# Fitting a nanobody to a GDSL lipolytic protein

How do you grip a surface where acidic, basic and oily side chains sit close together, mostly on loops? A binder must cover the hydrophobic parts while finding partners for the polar groups it takes away from water. That was the problem posed by this site on a G-D-S-L family lipolytic protein from Actinomycetes.

The target: MGAPHLGGEKHPGGRCSSRSAPRWSPTHASHASQPYQRRRDCSSIAHDYAENMPAVARRQSDLRVCFFGDSFTVGVGDPSGVGWVGRVAAAARAHGHDLTAYNLGVRRDTSLDLSSRWLGEARGRLKDGDLFAVVFAFGINDVDVQLGLRRVPRDRSLSLLADMLAGARAVRWPALVIGPPSVLDRETSERAADLAAGMEQVCTSRGVPFVDVTAKLGADPIWRQEVAAGDAFHPSTRGYAQLATLIAPPILQWLTELLRGRRNVMCPGD

The starting binder, a 114-residue nanobody: QVQLVETGGGLVQPGGSLRLSCTASGFLLSEHTTTWYRQAPGKQRELVAVILSDGSFTNYTDSVRGRFTISRDNTKNMVYLQMNSLKPEDTAVYYCNVRDSDSWGQGTQVTVSS

Every structure was modelled, and every effect rested on a computed assessment of the interface, with nothing measured. Numbering runs sequentially along each chain. Swaps were always made in the binder and judged against the reference, the best design up to that point.

## 1. L28→T, R99→Y and D100→E

We began with the starting binder as reference. Its CDR1 residue L28 grazed the target's L147. In CDR3, R99 formed a salt bridge with target D144 and lay against F233, near the like charge of R108, while D100 paired with target R107 and touched H234.

With these swaps in place, predicted binding was far weaker than for the reference. The variant could not be placed reliably. Disturbing both salt bridges may have been costly, but no single swap could be blamed.

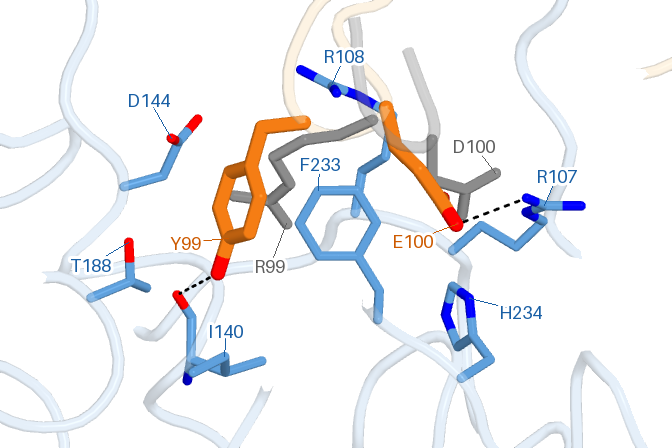
R99→Y and D100→E near target R107, D144 and F233, with old side chains gray, new ones orange and target residues blue. Only one of the repeated predictions is pictured each time, with dashes for its possible hydrogen bonds; the text follows the consensus of the predictions, so the two can differ.

## 2. F57→V

In CDR2, the ring of F57 rested on the target's L184 and A228.

The predicted affinity of the valine variant came out far behind the reference, and its position on the target was uncertain. Valine is hydrophobic too, so the likely problem was reach: it may have been too short to span this patch.

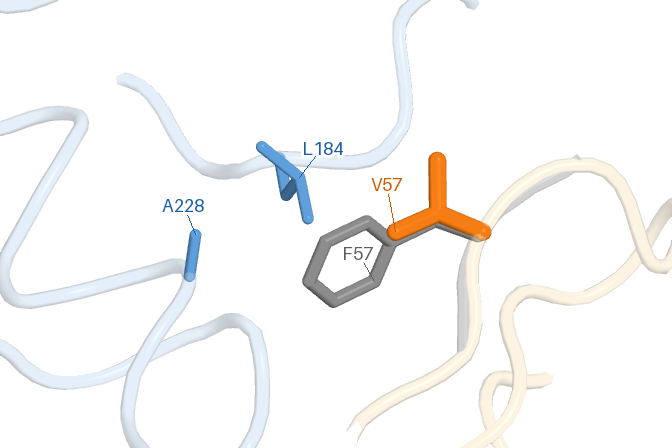
F57→V, laid onto the earlier pose, beside target L184 and A228.

## 3. G26→K, F27→W and R99→Y

In CDR1, G26 brushed the target's L147 and F27 leaned on it. R99 again started from its salt bridge with target D144.

This variant was expected to bind less tightly than the reference. No dependable arrangement emerged, leaving the added bulk in CDR1 and the lost charge in CDR3 both under suspicion.

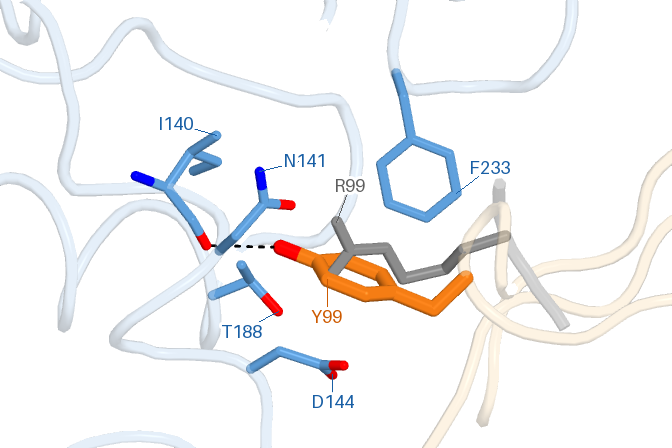
R99→Y near target I140, D144 and F233.

## 4. N59→K

N59, in CDR2, made a hydrogen bond to the backbone of the target's A228.

Introduced into the binder, lysine severely compromised the predicted affinity, and the model found no convincing way to seat it. A short, neutral amide probably suited that backbone group better than a long, charged chain did.

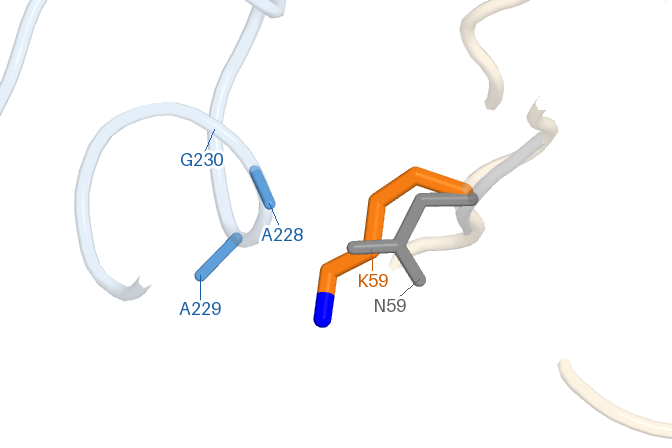
N59→K, laid onto the earlier pose, beside target A228, A229 and G230.

## 5. R99→N

Here R99 was changed alone. It had both a partner in the target's D144 and a possible source of repulsion in the target's R108.

With asparagine in place, modelled binding was weaker than for the reference, and the docking was unresolved. Arginine's charge and reach apparently were worth more than any relief from repulsion.

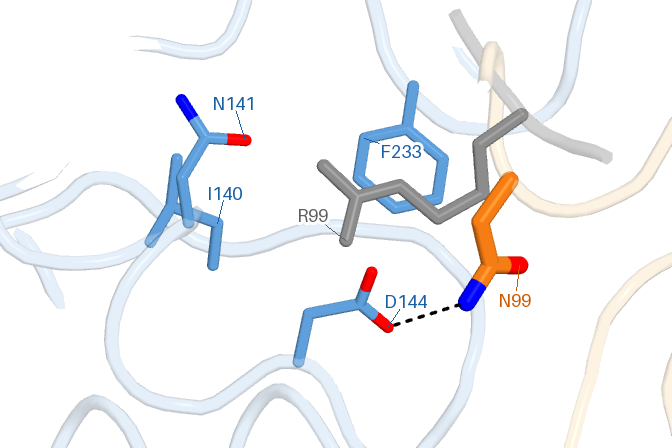
R99→N near target N141, D144 and F233.

## 6. G26→L, F27→Y and E31→Y

G26 and F27 both met the target's L147. Further along CDR1, E31 lay against target V145 and L147 and hydrogen-bonded to the backbone of L147 and G148.

This variant's computed affinity fell far behind the reference, with no trustworthy complex to inspect. Tyrosine may have failed to reproduce glutamate's backbone bonds, though crowding from the other swaps was also plausible.

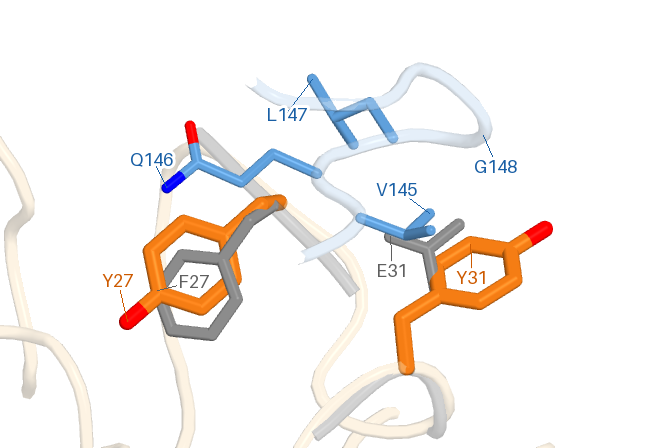
E31→Y and F27→Y, laid onto the earlier pose, along target V145 to G148.

## 7. G26→A, D100→P and S101→N

G26 had only slight contact with the target's L147. In CDR3, D100 held its salt bridge with target R107, and S101 skimmed R108.

The variant was predicted to bind more tightly than the reference. The backbone of A26 now hydrogen-bonded to target Q146. P100 sat against D144 and F233, and N101 bonded to D144 through both backbone and side chain. The binder's D102 took over the salt bridge with R107.

Proline restricts a backbone, so it may have helped set CDR3 in this new arrangement, but the credit belonged to the swaps as a group. All three were carried forward as the new reference.

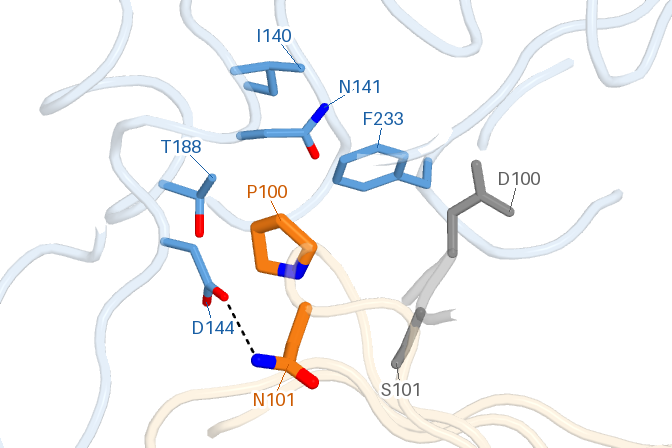
D100→P and S101→N near target D144 and F233, with the old binder laid onto the new pose.

## 8. L28→A

In this reference, L28 of CDR1 nestled against the target's L147.

Alanine compromised the predicted affinity. Its methyl group hardly reached L147, suggesting that the leucine pair had buried useful hydrophobic surface.

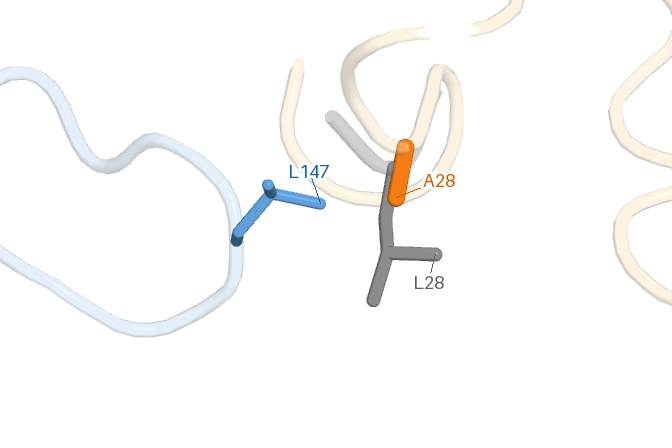
L28→A beside target L147.

## 9. F27→L

Next door, the ring of F27 now lay against the target's Q146.

With leucine in place, predicted binding was stronger than for the reference. Yet L27 only grazed target L147, so the contacts did not explain the gain. The swap was kept, and this design became the reference.

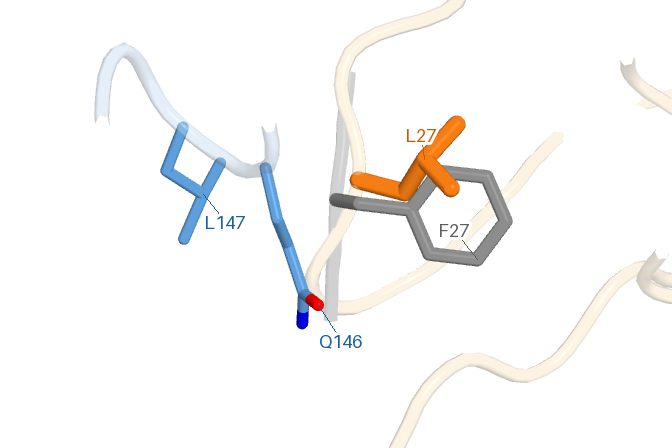
F27→L beside target Q146 and L147.

## 10. A26→G, L27→F and R99→G

A26 had its backbone bond to the target's Q146, and L27 lightly touched L147. R99 by now paired with target D231 and lay across F233 and H234, close to the like charge of R107.

The predicted affinity came out far behind the reference. Both restored CDR1 residues merely brushed L147, and G99 made no lasting contact. The binder's H32 and the backbone of N101 also lost hydrogen bonds to target D144. Removing arginine probably hurt, as in design 5, but the CDR1 reversals could have contributed.

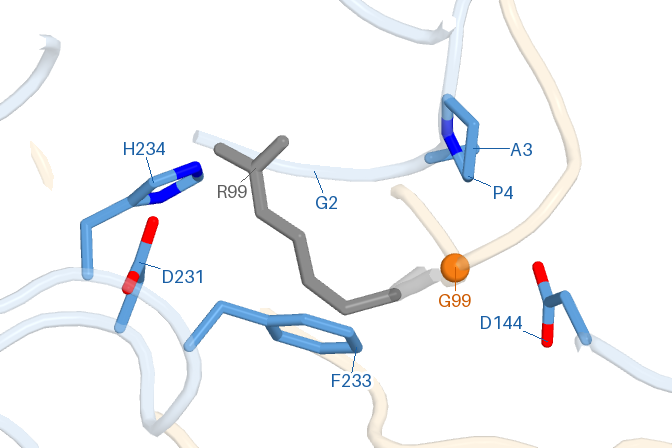
R99→G near target D144, D231, F233 and H234.

## 11. L52→T

L52, in CDR2, covered the target's L184 and D185.

The threonine variant was expected to bind much less tightly than the reference. T52 kept only the L184 contact, and the binder's framework residue L47 came away from target D231. A new bond from the backbone of binder S53 to D185 did not compensate. The shorter, more polar side chain probably filled this space poorly.

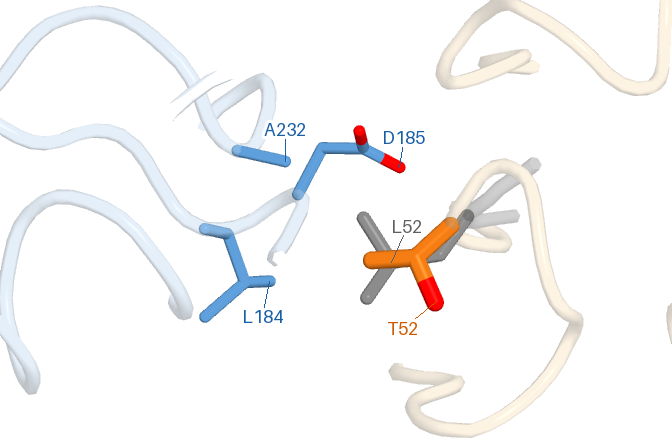
L52→T beside target L184, D185 and A232.

## 12. T33→N, S53→M and F57→Y

T33, in CDR1, sat at the edge of the target's D185, D231 and A232. In CDR2, S53 hydrogen-bonded to D185, and F57 rested on L184 and A228.

Together these swaps badly compromised the predicted affinity, and the placement became unreliable. Methionine lacks serine's hydroxyl, while tyrosine brings one to a hydrophobic patch. Either might have mattered, as might the larger residue at 33.

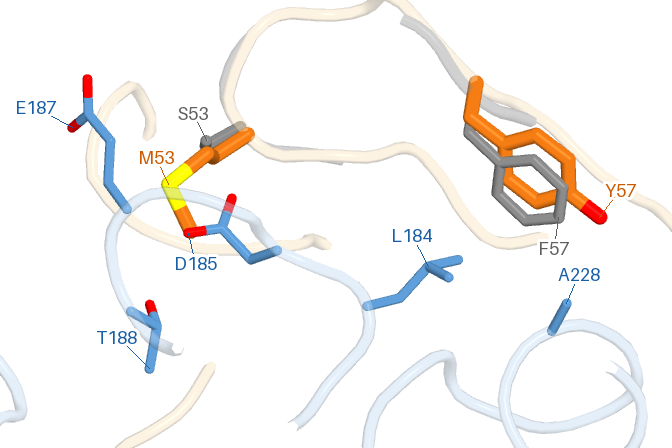
F57→Y and S53→M, laid onto the earlier pose, near target L184, D185 and A228.

## 13. L52→V, G55→N and P100→D

L52 touched the target's L184 and D185, its CDR2 neighbour G55 had no steady partner, and P100 lay against target D144 and F233.

With these swaps in place, modelled binding was far weaker than for the reference. V52, like threonine, reached only L184, and N55 remained unengaged. D100 moved against target R107, R108 and H234 and hydrogen-bonded to S71. The binder's R99 switched from D231 back to D144, and N101 lost a backbone bond to target R108. Both the shorter residue at 52 and the rearranged CDR3 were plausible causes.

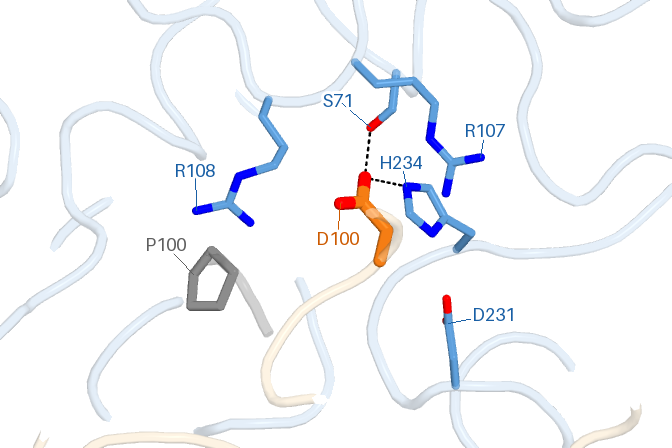
P100→D near target S71, R107, R108 and H234, with the old binder laid onto the new pose.

## 14. E31→Y, V50→S and L52→F

E31 bonded to the backbone of the target's L147 and G148. In CDR2, V50 lightly met target G230, D231 and A232, and L52 covered L184 and D185.

The computed affinity came out far behind the reference, and no credible binding geometry was found. Tyrosine at 31 again accompanied a loss, and phenylalanine may have crowded position 52, but neither was tested alone.

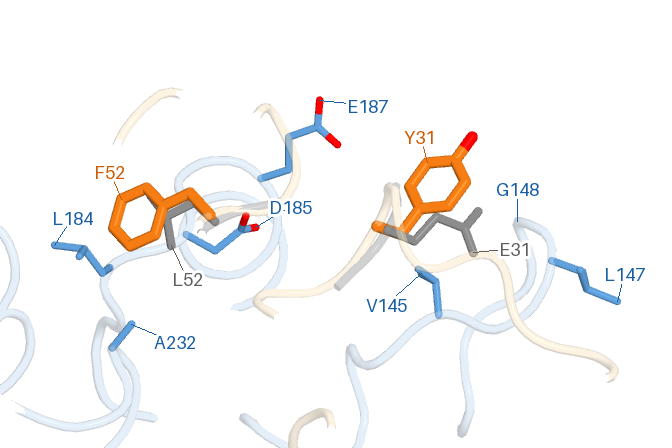
E31→Y and L52→F, laid onto the earlier pose, near target L147, G148, L184 and D185.

## What this target wants

The best was design 9, carrying G26→A, F27→L, D100→P and S101→N. Its interface was modelled with confidence, and its predicted binding was far stronger than the starting binder's.

Its sequence: QVQLVETGGGLVQPGGSLRLSCTASALLLSEHTTTWYRQAPGKQRELVAVILSDGSFTNYTDSVRGRFTISRDNTKNMVYLQMNSLKPEDTAVYYCNVRPNDSWGQGTQVTVSS

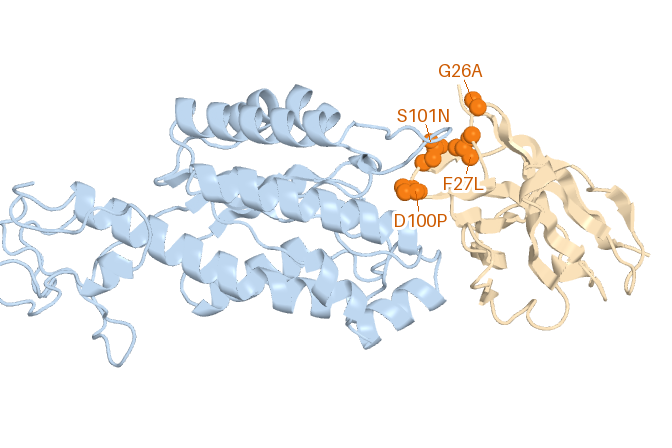
The final complex, with the target pale blue, the binder pale orange and side chains that differ from the start as orange spheres.

The predictions favored well-sized hydrophobic residues: binder L28 against target L147, L52 against L184 and D185, and F57 across L184 and A228. Shortening any of these lowered predicted affinity. At 27, however, leucine beat phenylalanine.

They also favored a neutral amide at binder position 59 for the backbone of target A228, and arginine at 99 to meet an aspartate, despite nearby positive charge. The rest of the preferred CDR3 placed P100 against target F233, N101 at D144 and D102 at R107. Binder A26, E31, H32 and S53 supplied further hydrogen bonds, although their individual worth was never isolated.

The swaps to avoid, on these predictions, were those that shrank the hydrophobic anchors, removed the arginine at 99 or put lysine at 59. More tentatively, the same went for replacing the polar residues at 31 and 53 with bulkier, less polar ones.